# Fitting a minibinder to a Nostoc protein

The starting design is a 65-residue minibinder with two strands and two helices, lying against a putative transcriptional regulator from Nostoc. All structures and binding outcomes here are computed, not measured.

Target sequence: MESEFQCAKQVIALRKASGLNQRDFAKLVGIKQPQLARIESGKQVAKIETLAKLARSAGYDVEIRFVAPKGKRSHKVEPLRISAKELV

Starting binder: DKLRVNLRIVPRGEKGYNYVYLDSFNSEAKLTLISSLRKFVKAYGLSEEEFKRAAREIYDNFFAQ

This is the structural model for those sequences.
Amino acid sequence: MESEFQCAKQVIALRKASGLNQRDFAKLVGIKQPQLARIESGKQVAKIETLAKLARSAGYDVEIRFVAPKGKRSHKVEPLRISAKELV
Amino acid sequence: DKLRVNLRIVPRGEKGYNYVYLDSFNSEAKLTLISSLRKFVKAYGLSEEEFKRAAREIYDNFFAQ
């Protein structure tokens, strides 16, 4: 069963993968440690730019996916691709 | 049962269908993401209401703060 990843839990997992504590991970990413603490505790929702910085610092990327309603199919032969190059 | 917009953190190098890879965020990135959403809505025959709801979700959860 595929589990959905909560933002706070994902950020903790990124830091754990890096092997750093909050202070050192925040320094690596370029954010304030109190901001990281609020994000990890769920008291603050990270902006997507901040999530991208956190993820990339740990060797990961952030993917945004569009998921069609159940039973809907694309009117095209192949699934739609949305290139990362369309996002600056 | 609705059009959903999911954010996932994935190992670098993995690419799937209907994804947007984040490099930086500015006004152009927001427009590109919304344009991509409209292409998706059109490709799946979804309503203008679904587009507006998903676009608001993107704005509220990812860009506004």
């Amino acid at each position: 069963m595929e589990s959905e990843f909560q933002c706070a839990k994902q950020v903790i997992a990124l830091r754990k993968a890096s092997g750093l504590n909050q202070r050192d991970f925040a320094k690596l990413v370029g954010i304030k440690q109190p901001q990281l603490a609020r994000i990890e505790s769920g008291k603050q929702v990270a902006k997507i730019e901040t999530l991208a910085k956190l993820a990339r610092s740990a060797g990961y990327d952030v993917e945004i996916r569009f998921v069609a309603p159940k039973g809907k199919r694309s009117h095209k032969v192949e699934p739609l691709r949305i290139s990362a190059k369309e996002l600056v | 049962d609705k059009l959903r917009v999911n954010l996932r953190i994935v190992p670098r190098g993995e690419k799937g269908y209907n994804y947007v890879y984040l490099d930086s965020f500015n006004s152009e990135a927001k427009l590109t993401l919304i344009s991509s959403l409209r292409k998706f809505v059109k490709a799946y025959g979804l309503s203008e209401e679904e587009f507006k709801r998903a676009a608001r979700e993107i704005y509220d959860n990812f860009f506004a703060q």

The binder's first strand pairs, backbone to backbone, with the target strand from Asp61 to Val67. Its first helix covers target Phe66, and its second reaches target Ile48. Each trial makes replacements in the working design, the best binder so far.

## Around the strands and helices

What happens with L3A, E28D and L37A? Binder loop residue Leu3 touches target Pro69; in the first helix, Leu37 meets target Phe66 and Glu28 has no steady partner. Predicted binding is reduced, with no reliable placement for the binder. Trimming both leucines may remove useful nonpolar surface.

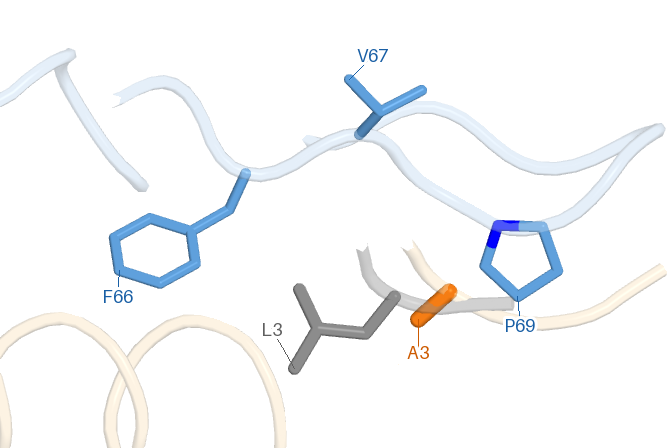
L3A near target Phe66, Val67 and Pro69, with the old side chain gray, the new one orange and target residues blue. The close-ups each come from a single predicted structure, whose polar contacts are dashed; some don't hold up in repeat predictions, and the text doesn't count them.

How do N18H, E28M and A29R fare? Binder loop residue Asn18 makes backbone hydrogen bonds with target Phe66 and Leu80, while both helix positions lack steady contacts. The calculation strongly disfavors the trio. No dependable complex emerges, leaving the cause open.

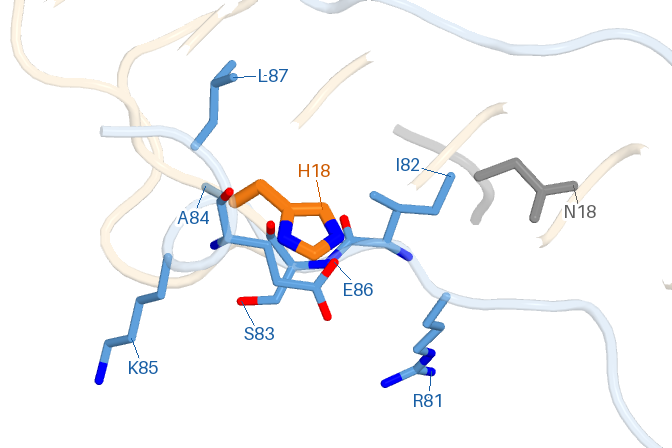
N18H, overlaid on the earlier pose, near target residues Arg81 through Leu87.

What about Y19H, A29G and F62A? Binder Tyr19, on the second strand, touches target Glu63; helical Phe62 meets target Ile48, and Ala29 has no steady partner. Predicted binding is greatly reduced and placement is uncertain. Lost aromatic packing or a glycine-loosened helix could be responsible.

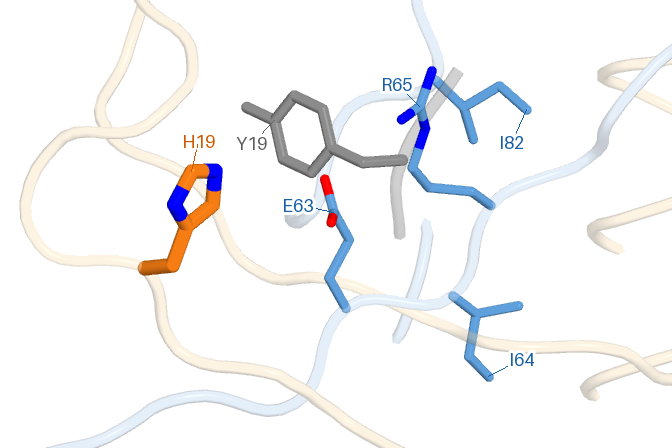
Y19H, overlaid on the earlier pose, near target Glu63, Ile64, Arg65 and Ile82.

## The first strand and nearby loops

What does I9F do, where the first strand's Ile9 rests against target Leu14 and Tyr60? Predicted binding is improved, and this becomes the working design. Phe9 keeps those neighbors, adds target Val11, Leu51, Leu54 and Val62, and hydrogen-bonds through its backbone to target Gln10. The ring probably fills this hydrophobic pocket more completely.

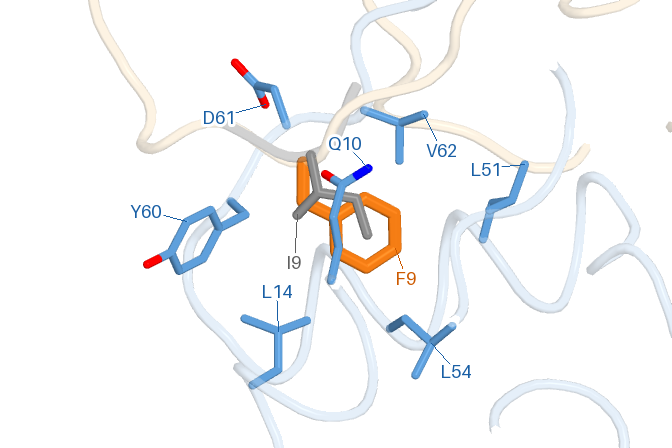
I9F among target Gln10, Leu14, Leu51, Leu54, Tyr60 and Val62.

Does N18R matter, now that binder Asn18 only grazes target Arg65, Phe66 and Leu80? Predicted binding is essentially unchanged, so Asn18 stays. Arginine touches target Leu80 and forms a backbone hydrogen bond with target Arg81, but lost packing and like-charge encounters elsewhere may cancel any benefit.

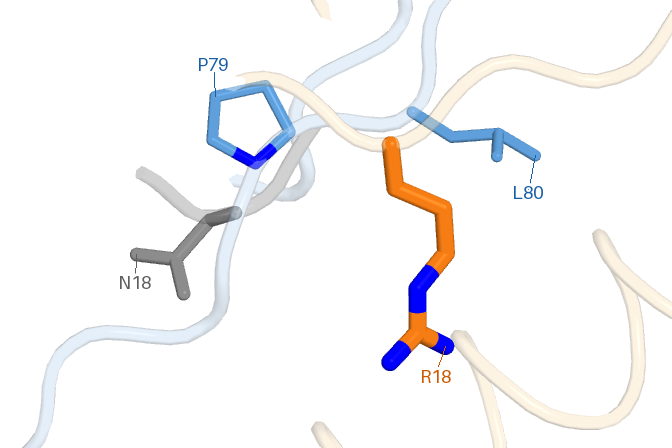
N18R near target Pro79 and Leu80, with the old binder overlaid on the new pose.

What follows from D1W, F9Y and S24Y? Binder Asp1 contacts target Pro69 and Lys70, Phe9 occupies the pocket, and loop residue Ser24 brushes the target's tail. The set is predicted to weaken binding and yields no convincing complex. Burying tyrosine's hydroxyl among nonpolar residues is one possible cost.

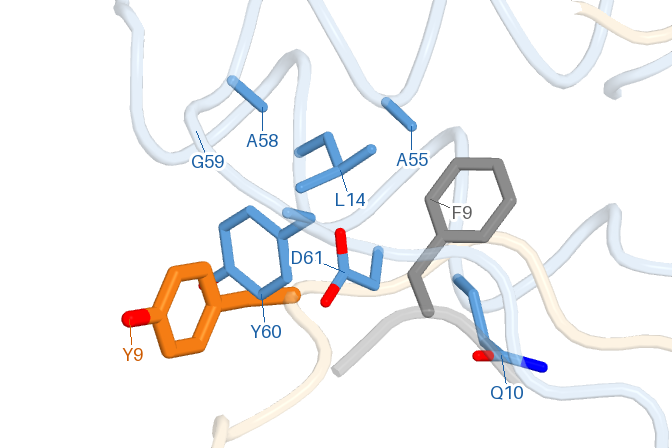
F9Y, overlaid on the earlier pose, near target Gln10, Leu14, Ala55 and Tyr60.

How do the loops respond to R12E and L46M? Binder Arg12 forms a salt bridge with target Asp61, and Leu46 touches target Pro69 and Lys72. The pair comes out behind in the prediction, its position unresolved. Glutamate would plausibly turn attraction to Asp61 into repulsion.

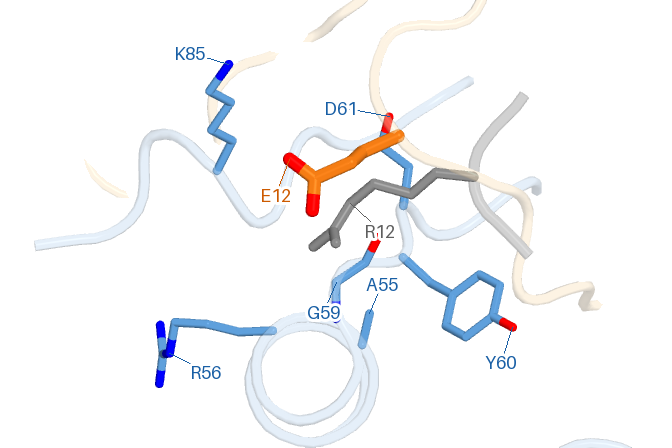
R12E near target Arg56, Gly59, Tyr60 and Asp61.

What if N6L accompanies F9I? Binder Asn6 pairs with the backbone of target Arg65, and Phe9 sits in the pocket. The combination is predicted to be about neutral and is not kept. Leu6 preserves the pairing and adds contact with target Glu4 and Val67, perhaps offsetting the smaller Ile9, which misses target Val11 and Val62.

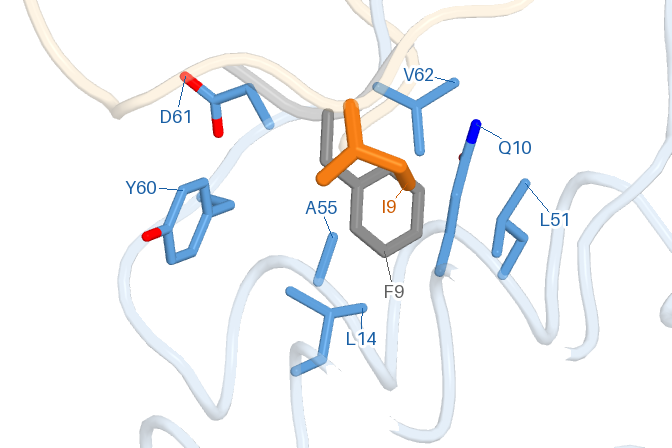
F9I among target Gln10, Leu14, Leu51, Ala55 and Tyr60.

What does L3D change, with binder Leu3 only skimming target Val67 and Pro69? Predicted binding is sharply reduced, and the binder cannot be reliably placed. A charge may suit these nonpolar neighbors poorly, though such light contacts hardly explain the size of the loss.

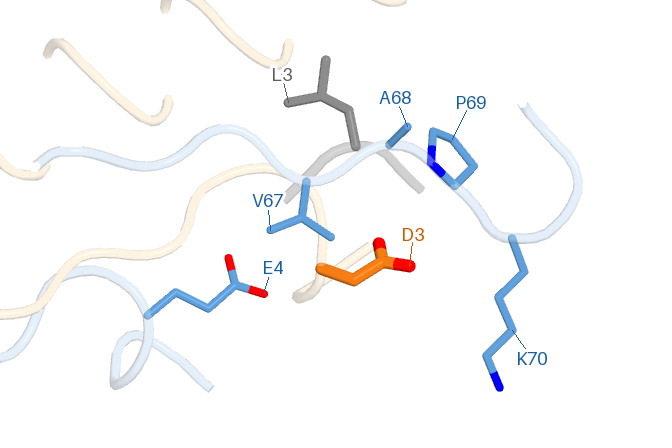
L3D, overlaid on the earlier pose, near target Glu4, Val67 and Pro69.

And R8D? On the first strand, binder Arg8 holds target Glu63 through both a backbone hydrogen bond and a salt bridge. The replacement is predicted to be deleterious. No trustworthy arrangement emerges, but setting one acid beside another is a likely cause.

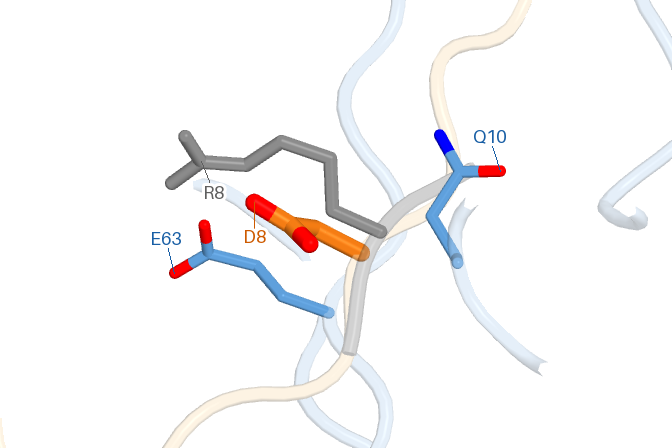
R8D near target Gln10 and Glu63.

How do R8Q, F25L and F63V compare? Binder Arg8 pairs with target Glu63; loop residue Phe25 touches target Ile48, Glu49 and Ala52, and helical Phe63 also meets Ile48. The calculation disfavors this set. Gln8 hydrogen-bonds to Glu63 without the salt bridge, Leu25 only grazes Ile48, and Val63 loses steady contact. Both charge pairing and packing may contribute to the loss.

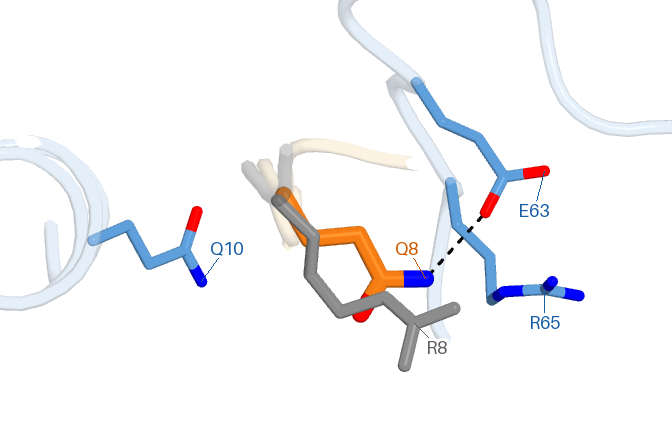
R8Q near target Gln10, Glu63 and Arg65.

What comes of pairing N6L with L33I? Binder Asn6 bonds to the backbone of target Arg65, while Leu33, in the first helix, touches target Ile64. The pair is predicted to strengthen binding, and both join the working design. Leu6 again adds target Glu4 and Val67, whereas Ile33 only brushes target Ile64 and Phe66. That suggests a benefit from leucine's packing, though neither replacement is tested alone.

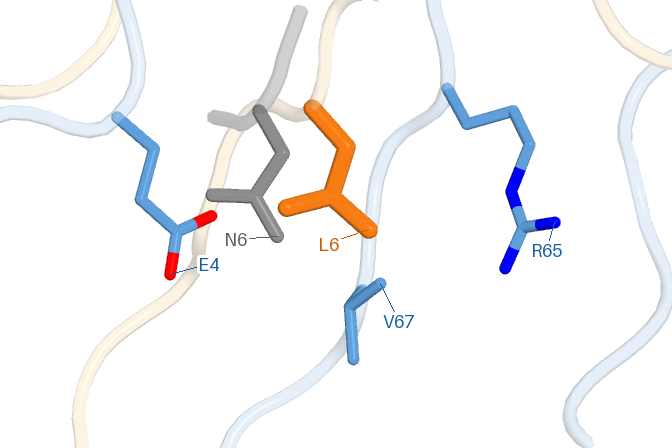
N6L near target Glu4, Arg65 and Val67.

How does L3F fare, where binder Leu3 still lightly touches target Val67 and Pro69? It comes out far behind in the prediction. Phe3 lies against target Phe66 and Pro69, so the contacts do not explain the result. Given the aspartate and alanine trials, this loop may prefer leucine's particular size and shape.

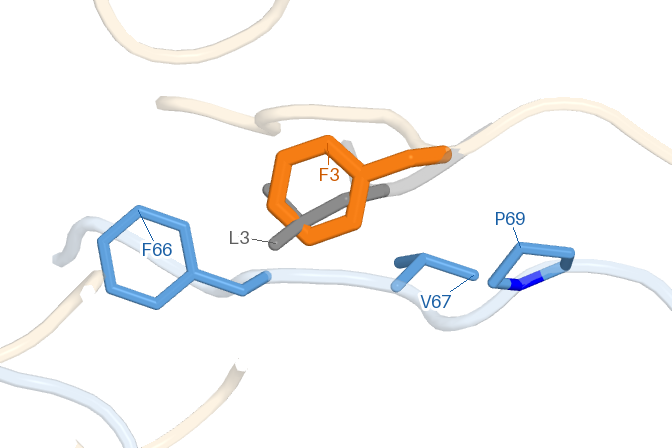
L3F near target Phe66, Val67 and Pro69.

What do F9I, N18R and D23G do together? Binder Phe9 fills the pocket, Asn18 touches target Leu80, and loop residue Asp23 has no steady partner. Predicted binding is greatly reduced, with no well-defined complex. A smaller pocket residue and a more flexible loop could both contribute.

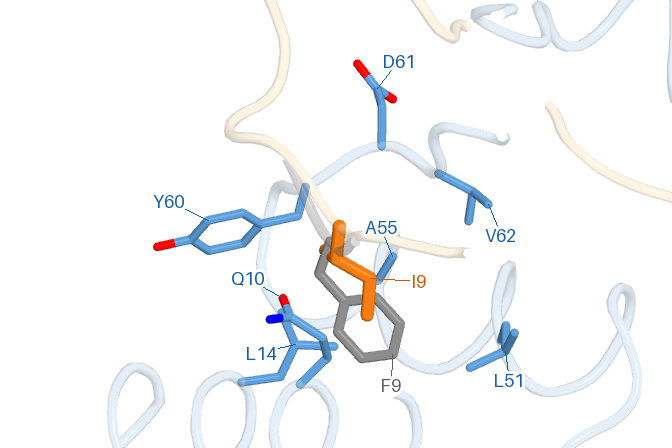
F9I near target Leu14, Leu51, Ala55, Tyr60 and Val62.

## The paired strand, connecting loop and first helix

Does N26G matter, at a binder loop position without steady target contact? It is predicted to weaken binding. Gly26 has no steady partner either, and binder Arg4 loses contact with target Glu4. Nothing local explains this, although glycine may loosen the loop.

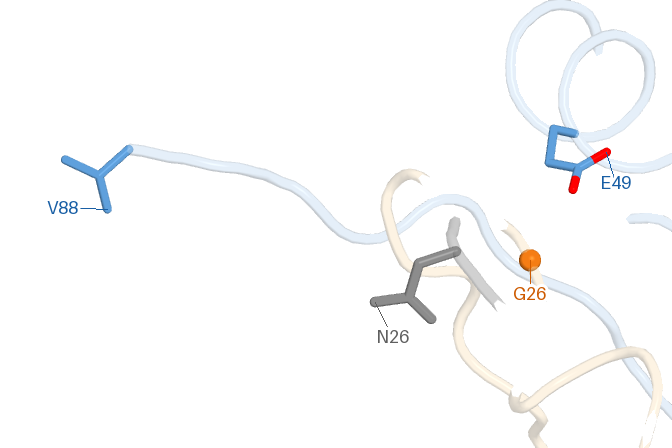
N26G with target Glu49 and Val88.

What about R8L with A64P? Binder Arg8 makes its salt bridge to target Glu63, and Ala64, near the chain's end, grazes target Lys47. The calculation strongly disfavors the pair and leaves its placement in doubt. Losing the bridge fits the other position 8 trials, and proline may add backbone strain.

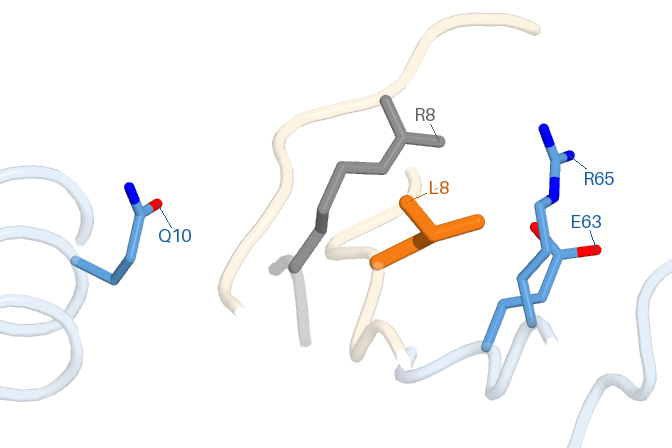
R8L near target Gln10, Glu63 and Arg65.

How does the first strand take V10N? Binder Val10 pairs with the backbone of target Asp61 and rests against that residue and target Glu63. Predicted binding is much reduced, with no reliable bound structure. Asparagine favors strands less than valine does, which may undermine the pairing.

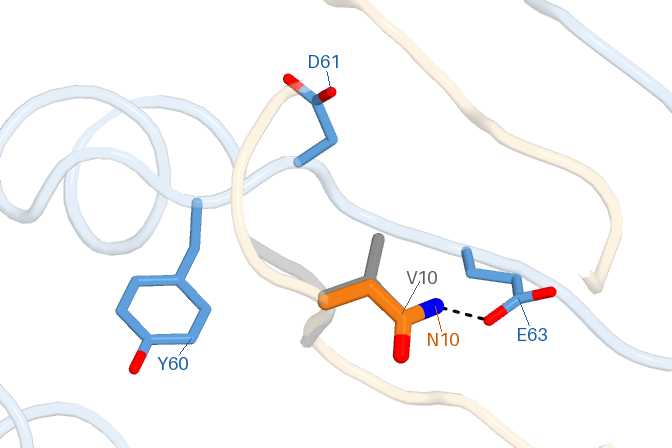
V10N near target Tyr60, Asp61 and Glu63.

What happens with N18R, N26L and T32F? Binder Asn18 touches target Leu80, while Asn26 and the first helix's Thr32 lack steady partners. The trio comes out ahead in the prediction and is carried forward. Phe32 settles against target Leu80 and Ile82, Leu26 brushes target Glu49, and target Arg81 gains a backbone hydrogen bond from binder Arg18 and a salt bridge from binder Glu14. The aromatic packing is a plausible contributor, especially as N18R alone was neutral earlier, but no single replacement can take the credit.

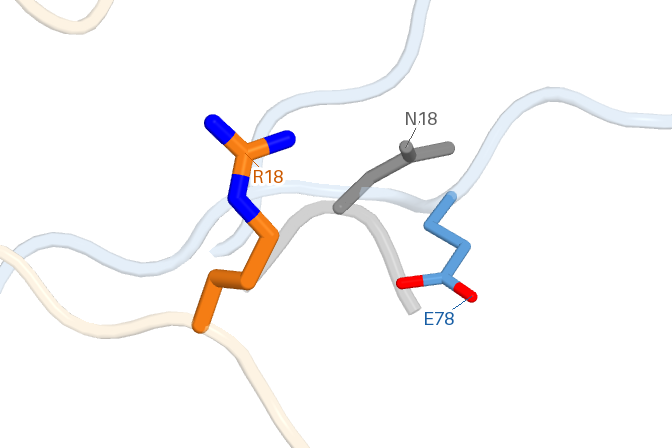
N18R near target Glu78, with the old binder overlaid on the new pose.

What does V10R do, with binder Val10 now touching target Asp61, Glu63 and Arg81? It is predicted to be strongly deleterious, and the binder finds no dependable position. Despite the nearby acids, arginine may crowd or repel target Arg81; as with asparagine, valine's compact, strand-favoring shape is lost.

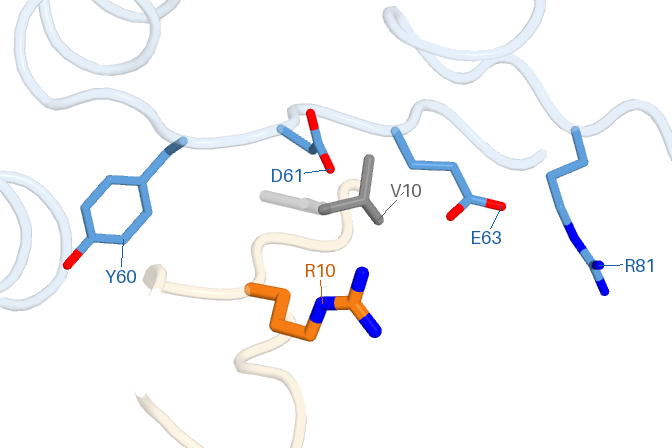
V10R near target Tyr60, Asp61, Glu63 and Arg81.

## The whole interface

The best design carries N6L, I9F, N18R, N26L, T32F and L33I. Its predicted binding is greatly improved over the start, and its interface is modeled with confidence.

Final binder: DKLRVLLRFVPRGEKGYRYVYLDSFLSEAKLFIISSLRKFVKAYGLSEEEFKRAAREIYDNFFAQ

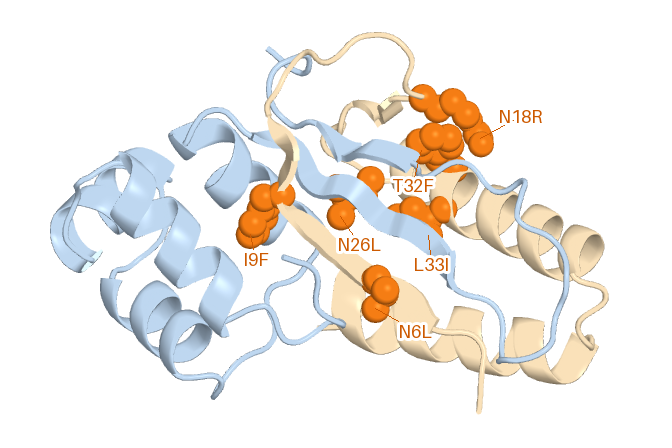
The final complex, with the target pale blue, the binder pale orange and side chains that differ from the start as orange spheres.

The predictions favor a binder strand paired along target Asp61 to Val67. Phenylalanine at binder position 9, filling the pocket around target Leu14, Leu51 and Tyr60, is the one gain shown in isolation. Beside it, they favor compact valine at 10 and arginine at 8 facing target Glu63, and probably leucine at 6 and arginine at 12 facing target Asp61.

Nonpolar side chains surround that strand in the favored model. Binder Leu3, Leu37 and Phe40 cover target Phe66; binder Phe32 and Ile33 meet target Leu80 and Ile82; and binder Phe62 and Phe63 rest on target Ile48. The binder's second strand also pairs with target Arg81 and Ser83.

The predictions disfavor replacing binder Leu3 or Val10, removing the positive charge at 8, and putting glycine at 26. With less certainty, since these changes came with others, they also argue against tyrosine at 9, an acid at 12, and shrinking the side chains that cover target Phe66 and Ile48.